# Tuning a minibinder against alpha-ribazole phosphatase

The target is alpha-ribazole phosphatase from Alteromonadaceae.

Target sequence: MNKMANTTIDLLRHGDVAGKSALYGHTDVALSDDGWQKMQSQTESLPIPDVIISSPLSRCYAFAKNTGNTKLIPVQTSNDLMECNFGRWDGVAFDDLHGNLQNEWPLLDAFWQSPSTNTPPQGEALAAMYQRVCKGFTDICQQYKGQRVLVVSHGGVIRQIVASILGIDWQGGDLYQQLSIEYASLTRIVILDVPNAKPILKFIGKPAPLESQF

Starting binder: VEEAFRRYERRFRALASSEEELEEPMEILERMFDRAVRREFGGGASDEEKDRVLEEVGFRLLRLLEIQEMFN

This is the structural model for those sequences.
């Protein structure tokens, strides 16, 4: 096959999750029914991708695997696409968090303001996350040149990919606080088949359709 | 106390996509508030003391919801 085609990468954030409200990084939680429906609405009108690359976490992979089986699309996982590991905060229900984090509330606020300098206890340093996310994105672009890729991942990951493309400071809280990437949103990247092409963000954080059912 | 609850309801509503999404944060806020008041004061908190606890608990929950949006 001739590889003289543009590359299109669609980044899909997983939908709403089931269970108690918590910070879910590496803790494996399933999609809610509503979250699943939003992801279906977002993807049902898309061109068929050549491959689906998913975070291995169930809230991404369950949807990716089902879509691949239904539409006969190869599905692969990448650990580089996993969400931030929140360490001691990971998977702890908000109901229980007040008592469990009594002495750590100032650190949680510091994380919100400056995540790169305030690593969650026993969690993943933001610099380590950024390094793996950038590597994962670069690897996808190189391996699937000329193809259409659907990537199923998380809010932190998608924000960091956008930051890497636009040269936005990934270290400060502003990127994460000010760039809205909603559940089941879509971000589209096109790389032209020309020398020295830079990725083009066609749109960022496009919400899933809200009025798809009559 | 009721006035502070209404302020947090408005803040959580700004983050929510629907009225259904608002229910869980408000339920969590009530439980966290009741537990914190009981732990700090037993059964004798004044209205002023309750207002301070609610603002503390409400702000902490708001921050958790914000981080959830950033990274989940």
């Amino acid at each position: 096959m001739n590889k003289m085609a543009n590359t299109t990468i669609d980044l899909l954030r997983h939908g709403d999750v089931a269970g108690k409200s918590a910070l879910y990084g590496h803790t494996d939680v399933a999609l809610s029914d509503d979250g699943w429906q939003k992801m279906q609405s977002q993807t049902e009108s898309l061109p068929i991708p050549d491959v689906i690359i998913s975070s291995p976490l169930s809230r991404c992979y369950a949807f990716a695997k089902n879509t691949g089986n239904t539409k006969l699309i190869p599905v692969q996982t990448s650990n580089d696409l996993m969400e931030c590991n929140f360490g001691r905060w990971d998977g702890v229900a908000f109901d229980d968090l007040h008592g469990n984090l009594q002495n750590e509330w100032p650190l949680l606020d510091a994380f919100w303001q400056s995540p790169s300098t305030n690593t969650p206890p026993q969690g993943e340093a933001l610099a380590a996350m950024y390094q793996r996310v950038c590597k994962g994105f670069t690897d996808i672009c190189q391996q699937y040149k000329g193809q259409r890729v659907l990537v199923v991942s998380h809010g932190g990951v998608i924000r960091q990919i956008v930051a890497s493309i636009l040269g936005i400071d990934w270290q400060g809280g502003d990127l994460y606080q000010q760039l809205s990437i909603e559940y089941a949103s879509l971000t589209r990247i096109v790389i032209l088949d020309v020398p020295n092409a830079k990725p083009i963000l066609k749109f960022i954080g496009k919400p899933a359709p809200l009025e798809s059912q009559f | 106390v009721e006035e502070a609850f209404r302020r947090y309801e408005r803040r959580f509503r700004a983050l929510a996509s629907s009225e259904e999404e608002l229910e869980e944060p408000m339920e969590i806020l009530e439980r966290m508030f009741d537990r914190a008041v009981r732990r700090e004061f037993g059964g004798g908190a004044s209205d002023e003391e309750k207002d301070r606890v609610l603002e503390e608990v409400g702000f902490r929950l708001l921050r958790l919801l914000e981080i959830q949006e950033m990274f989940n």

All structures here are computed, so every effect on binding is a prediction rather than a measurement.

## The binder's second and third helices

The first candidate combines R39Q, L61W and E69R. In the starting binder, R39 grazes target Q102, L61 rests on target F94, and E69 forms a salt bridge and a backbone hydrogen bond with target R159. The candidate comes out far behind in the prediction. W61 still meets F94, but R69 leaves R159 for target E182. A positive charge may be unwelcome near the target's arginines, though the bulky tryptophan could share the blame.

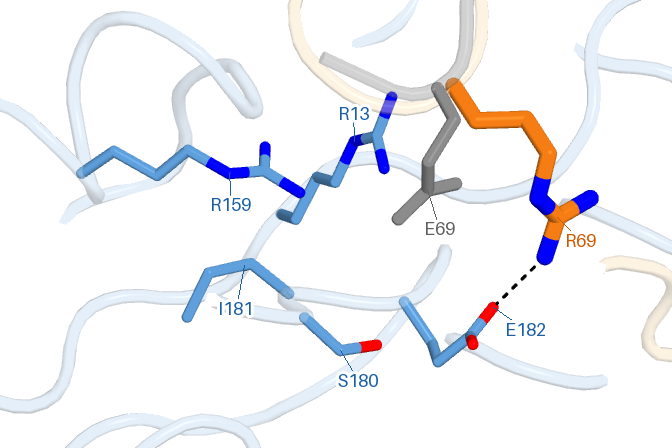
E69R near target R13, R159 and E182, with the old side chain gray, the new one orange and target residues blue. Dashes in these pictures mark polar contacts in a single prediction; the text follows the consensus of the predictions, so the two can differ.

E21V replaces a glutamate that pairs with target K38 but sits near the similarly charged target D16. The prediction puts it level with the start, so it is not kept. Valine makes no lasting contact, and losing an attraction along with a repulsion may simply cancel out.

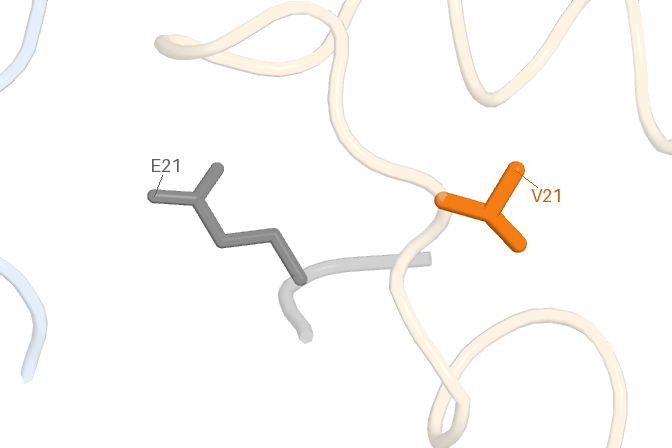
E21V, with the old binder overlaid on the new pose and no target residue close enough to draw.

Next come R39K, R63Y, E69Y and M70D. Binder R63 pairs with target D109 and leans on L108 and W112, while binder M70 lies against target W112, Y176 and Q177. This set lands far behind the start in the prediction. Y63 and Y69 give up their predecessors' salt bridges; D70 gains one with target R159 but loses Y176 and Q177. Putting a charge against aromatic rings is one plausible cost among several.

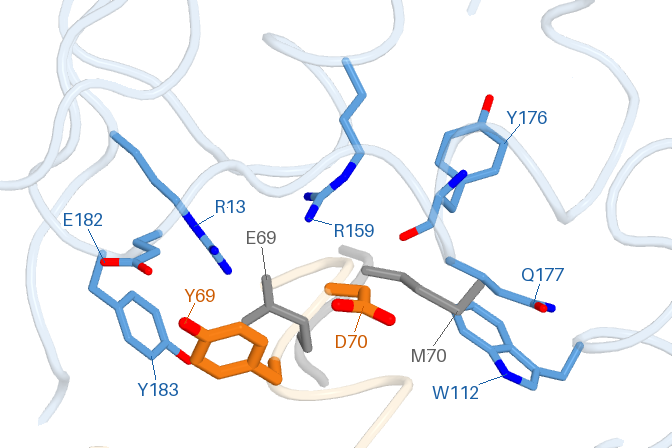
M70D and E69Y among target W112, R159, Y176 and Q177.

Another candidate carries E24Q, M32R, R39L and M70F. Binder E24 hydrogen-bonds to target S21, and binder M32 touches target H98. In the prediction, it comes out behind the start. Q24 adds contacts with target G19 and K20, and R32 pairs with target D95, but F70 loses target Q177 and binder E69 loses its backbone bond to R159. The rigid ring may fit less well than flexible methionine, although its effect is not isolated.

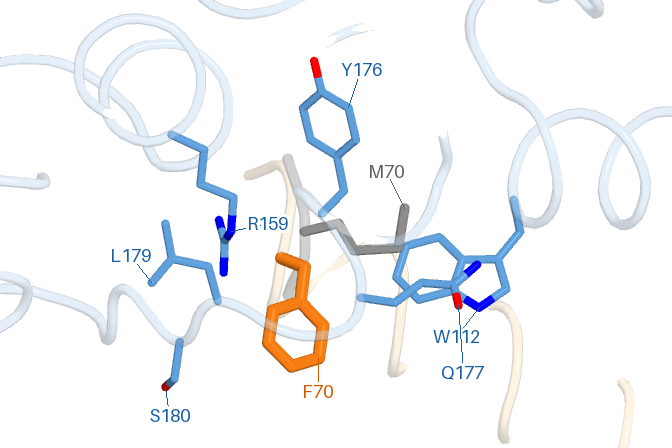
M70F beside target W112, R159, Y176 and Q177.

## The binder's tip and its pocket

M32F, E66Q and N72Q arrive together. Binder E66 hydrogen-bonds to target W112, and the terminal N72 bonds to the backbone of target A22 and Y24. The predicted result is a tie, and the start stays. F32 spreads across target F94, D95 and H98, Q66 loses its hydrogen bond, and Q72 trades A22 for a bond to target Y183. Gains may be offsetting losses.

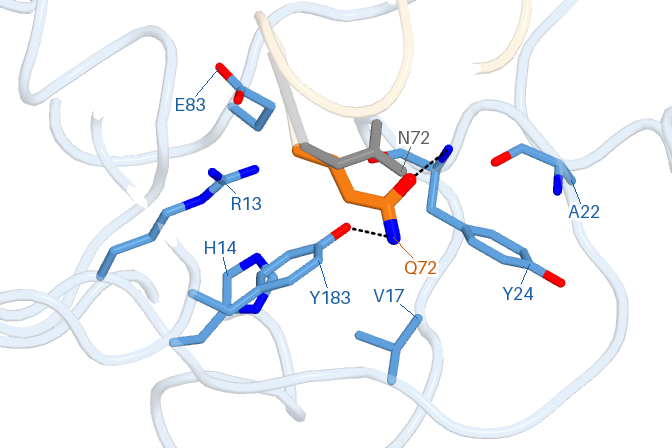
N72Q among target R13, A22, Y24 and Y183.

The combination E66Q, E69Q and N72S alters the side chains that bond to target W112, R159 and A22, respectively. It too draws level in the prediction and is set aside. Those bonds vanish, while the binder's backbone still holds target R13, E83 and R159. This suggests that the backbone does much of the polar work here.

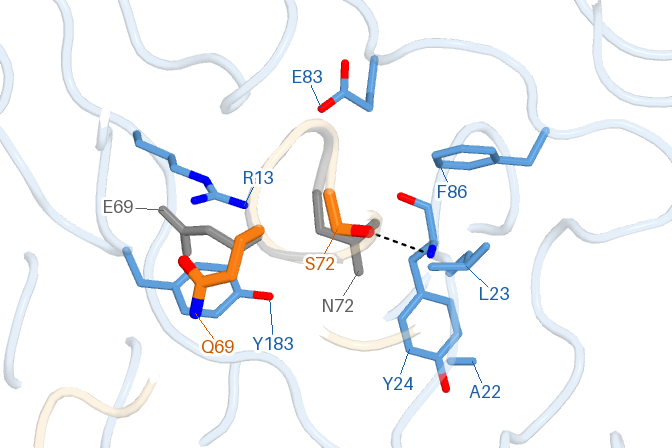
N72S and E69Q near target R13, Y24 and E83.

With M32L, R39K, I67F and E69A, the changes reach an isoleucine nestled among target L23, F86, L108, F111 and W112. The candidate falls behind the start in the prediction. F67 no longer touches F86, binder F71 loses target L126, and A69 lets go of target R159. The hydrophobic pocket may prefer isoleucine's shape, but the other changes could contribute.

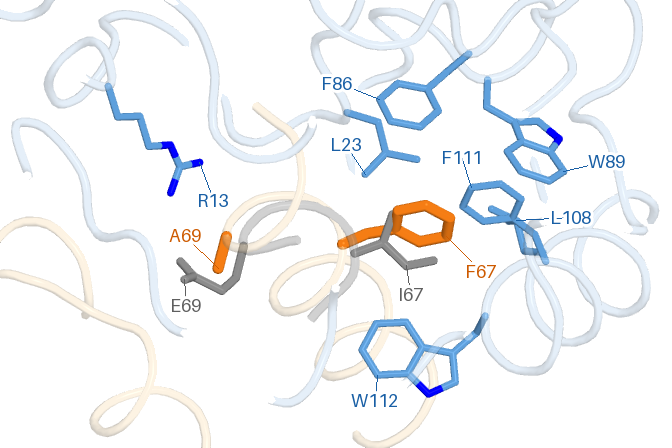
I67F and E69A with target R13, L23, F86, F111 and W112.

The next set is R60V, I67V, E69D and N72F. Binder R60 lies against target H98 and W105, farther up the helix from the pocket holding I67. The prediction places this set behind the start. D69 pairs with target R13 and R159, and F72 finds new neighbors, but V60 loses H98 and V67 loses target F86. Both a larger and a smaller residue at 67 now miss F86, hinting that exact fit matters.

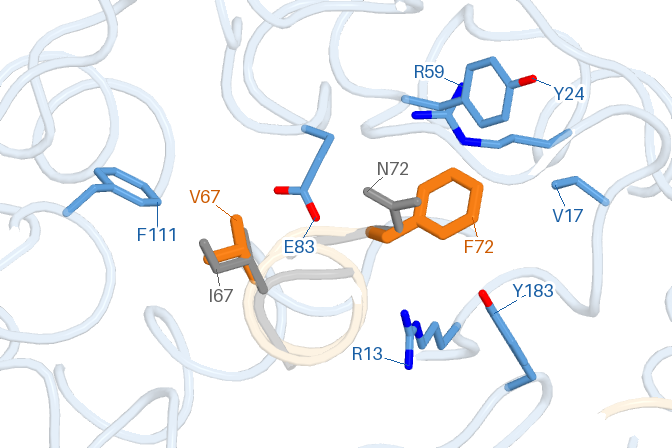
N72F and I67V with target V17, Y24, F111 and Y183.

L61W, R63L and F71H follow. Binder L61 and R63 contact target F94 and D109, respectively, while F71 sits in a target pocket that includes F86, F111, L126 and Y176. This candidate finishes far behind the start in the prediction. Its placement on the target is too uncertain to read contacts from. Burying a more polar histidine could be costly, as could removing R63's charge, and L61W also featured in an earlier large setback.

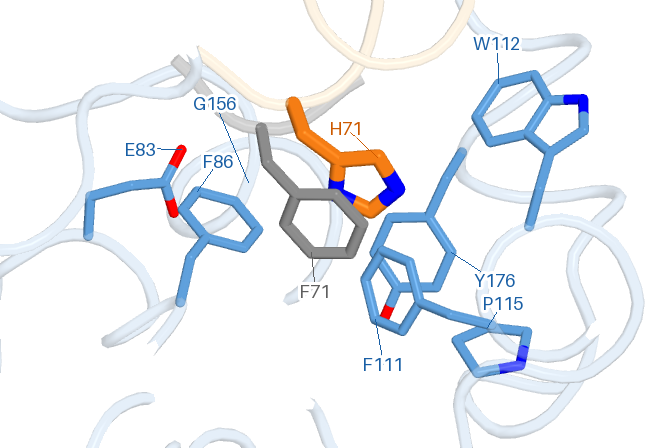
F71H with target F86, F111 and Y176.

R60H, E69Q and N72S revisit the arginine on target H98 and W105, the salt bridge to target R159 and the bond to target A22. The candidate comes out even in the prediction, leaving the start as the best design so far. H60 keeps both neighbors and the tip keeps its backbone bonds, which probably explains the tolerance.

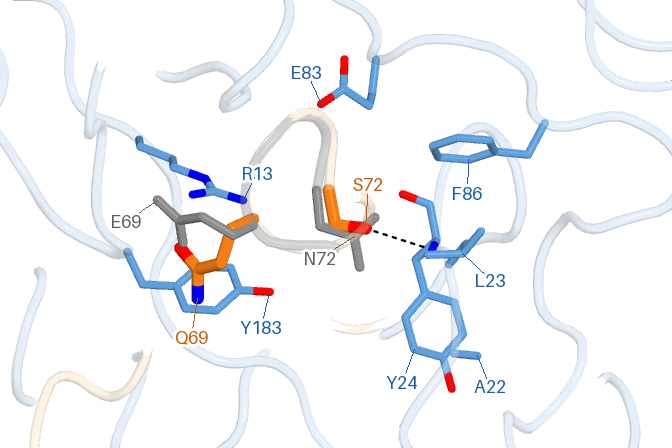
N72S and E69Q beside target A22, Y24 and E83.

## Around target H98 and the interface edge

E19P, M32F and V57E change a binder glutamate with no stable contact, the methionine on target H98 and a valine that only brushes H98. The trio comes out ahead in the prediction and becomes the best design so far. P19 meets target F214, F32 covers target F94 and H98, and E57 hydrogen-bonds to H98. Fuller contact around that histidine may help, as may the proline. Since M32F also appeared in a tie, it cannot be credited alone.

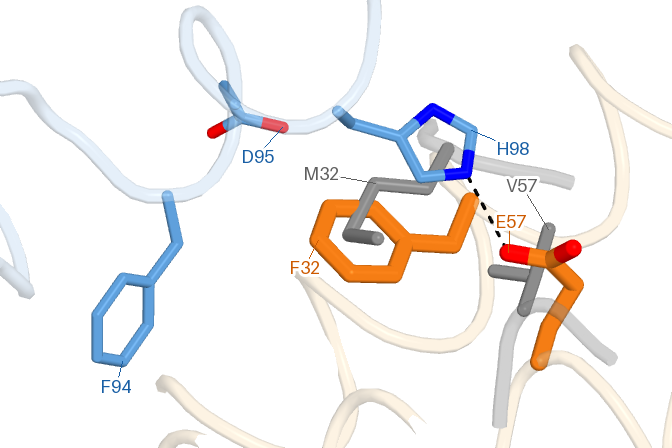
M32F and V57E against target F94, D95 and H98.

On that design, P25A replaces a proline with no persistent target contact. The prediction moves it ahead, and it is carried forward. Alanine makes no such contact either, so the effect looks indirect: proline disrupts helical hydrogen bonding, and removing it may let the second helix settle. Binder S17, L22 and L61 gain contacts with target D16, F214 and F94, respectively, while binder E21 loses its salt bridge to K38.

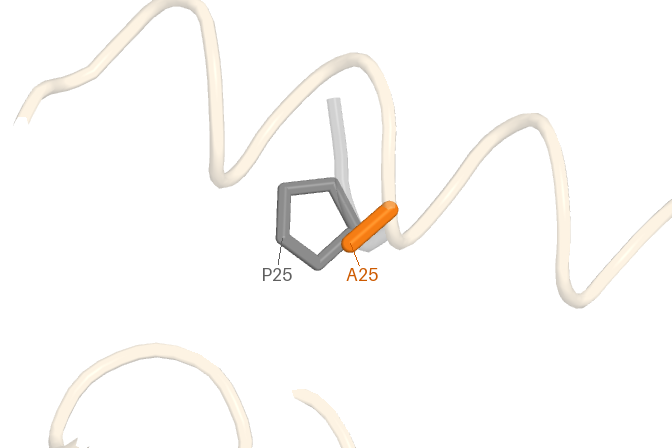
P25A, with no target residue near enough to draw.

R60D swaps an arginine that now rests only on target W105. It comes out behind the best design so far in the prediction. D60 adds a hydrogen bond to W105, but binder R35 loses its bond to the backbone of target D95. Given that histidine seemed acceptable here, the trouble may be added negative charge near binder E57 and an acidic stretch of the target.

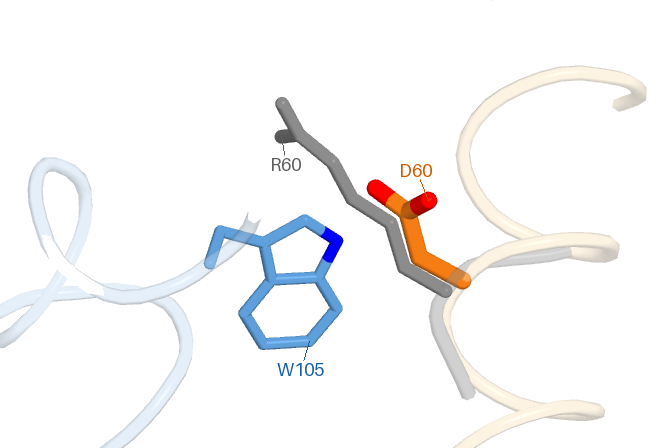
R60D beside target W105.

## Polar contacts from target D16 to W112

The next candidate brings E21K, E56R, E69Q and N72Q. Binder E21 still sits near target D16, binder E56 has no regular partner, E69 pairs with target R13 and R159, and N72 bonds to target A22 and Y24. The set pulls ahead in the prediction, and all four changes are kept. K21 forms a salt bridge with D16 and bonds to the backbone of target V17; Q69 retains its backbone bonds, and Q72 bonds to target Y183. Turning repulsion into attraction at 21 is the likeliest reason, since both glutamines appeared in ties, though R56 could help indirectly.

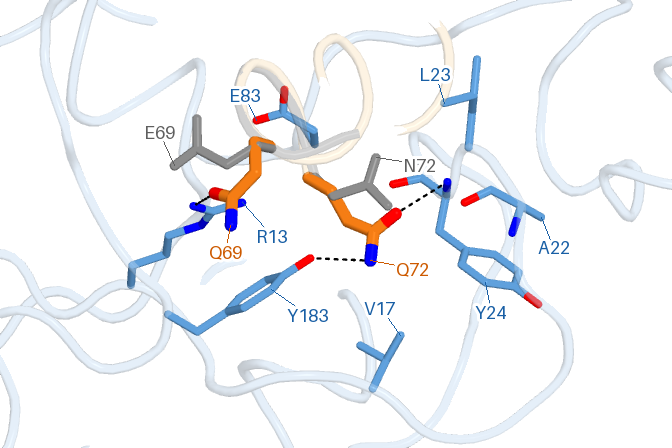
N72Q and E69Q among target R13, Y24 and Y183.

Q72S shortens the terminal side chain, which touches target Y24 and bonds to Y183. It is neither ahead nor behind in the prediction, so Q72 stays. Serine loses that packing and the Y183 bond but hydrogen-bonds with target R13, Y24, E83 and G155, again suggesting that the tip relies mostly on its backbone.

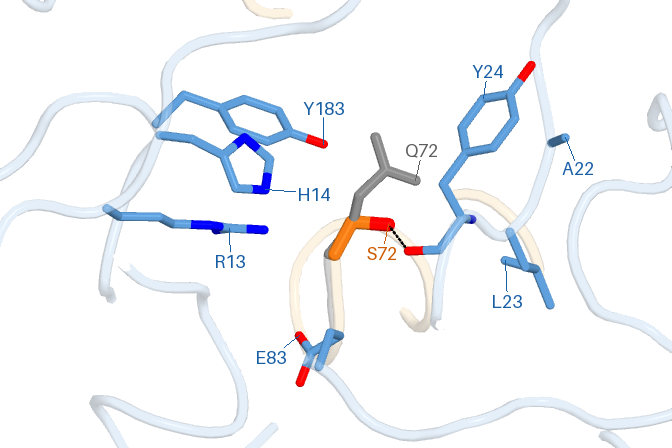
Q72S near target R13, Y24, E83 and Y183.

E66Q neutralizes the glutamate that lies on target W112 and hydrogen-bonds to it. The prediction is level with the best design so far, and E66 stays. Glutamine keeps the packing without the bond, which therefore seems to add little.

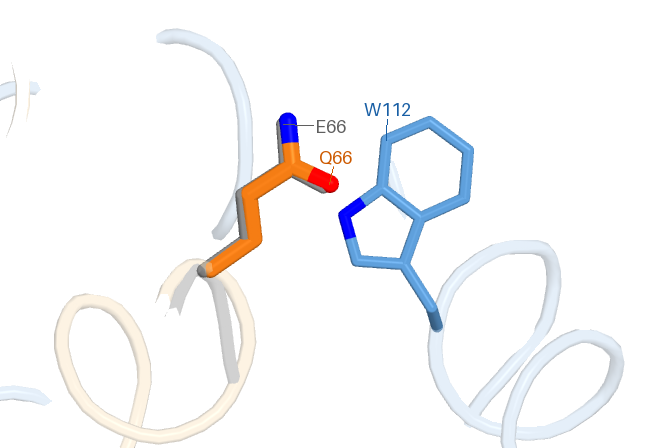
E66Q against target W112.

## What this target wants from a binder

The best design overall carries E19P, E21K, P25A, M32F, E56R, V57E, E69Q and N72Q. It comes out far ahead of the start in the prediction, with a confidently modeled interface.

Final binder: VEEAFRRYERRFRALASSPEKLEEAMEILERFFDRAVRREFGGGASDEEKDRVLEREGFRLLRLLEIQQMFQ

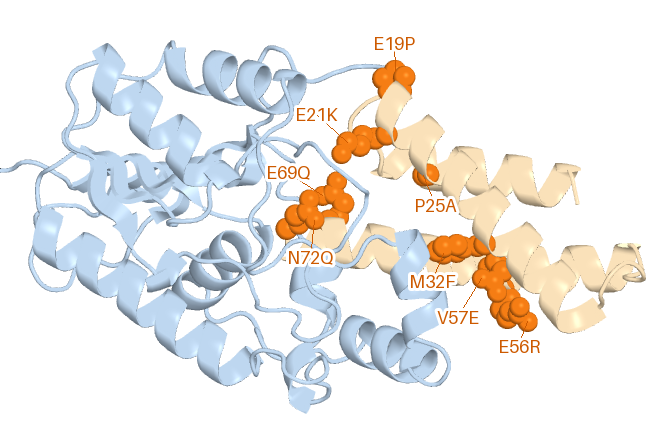
The final complex, with the target pale blue, the binder pale orange and side chains that differ from the start as orange spheres.

The predictions favor a hydrophobic face on the binder's third helix: L61 and L64 against target F94, isoleucine at 67, methionine at 70 and phenylalanine at 71, flanked by R63 pairing with target D109. Candidates that alter 61, 63, 67, 70 or 71 all fall behind, though always with other changes present. At 69 and 72, backbone hydrogen bonds appear to matter most; glutamine suits both, and serine also serves at 72.

Around that core, the favored design has lysine at 21 facing target D16, proline at 19 on target F214, and an aromatic ring at 32 and a hydrogen-bonding side chain at 57 beside target H98. Alanine in place of proline at 25 is the only predicted gain traced to a single change. The predictions argue against aspartate at 60 and, less directly, tryptophan at 61, arginine or tyrosine at 69, and polar residues at 70 or 71.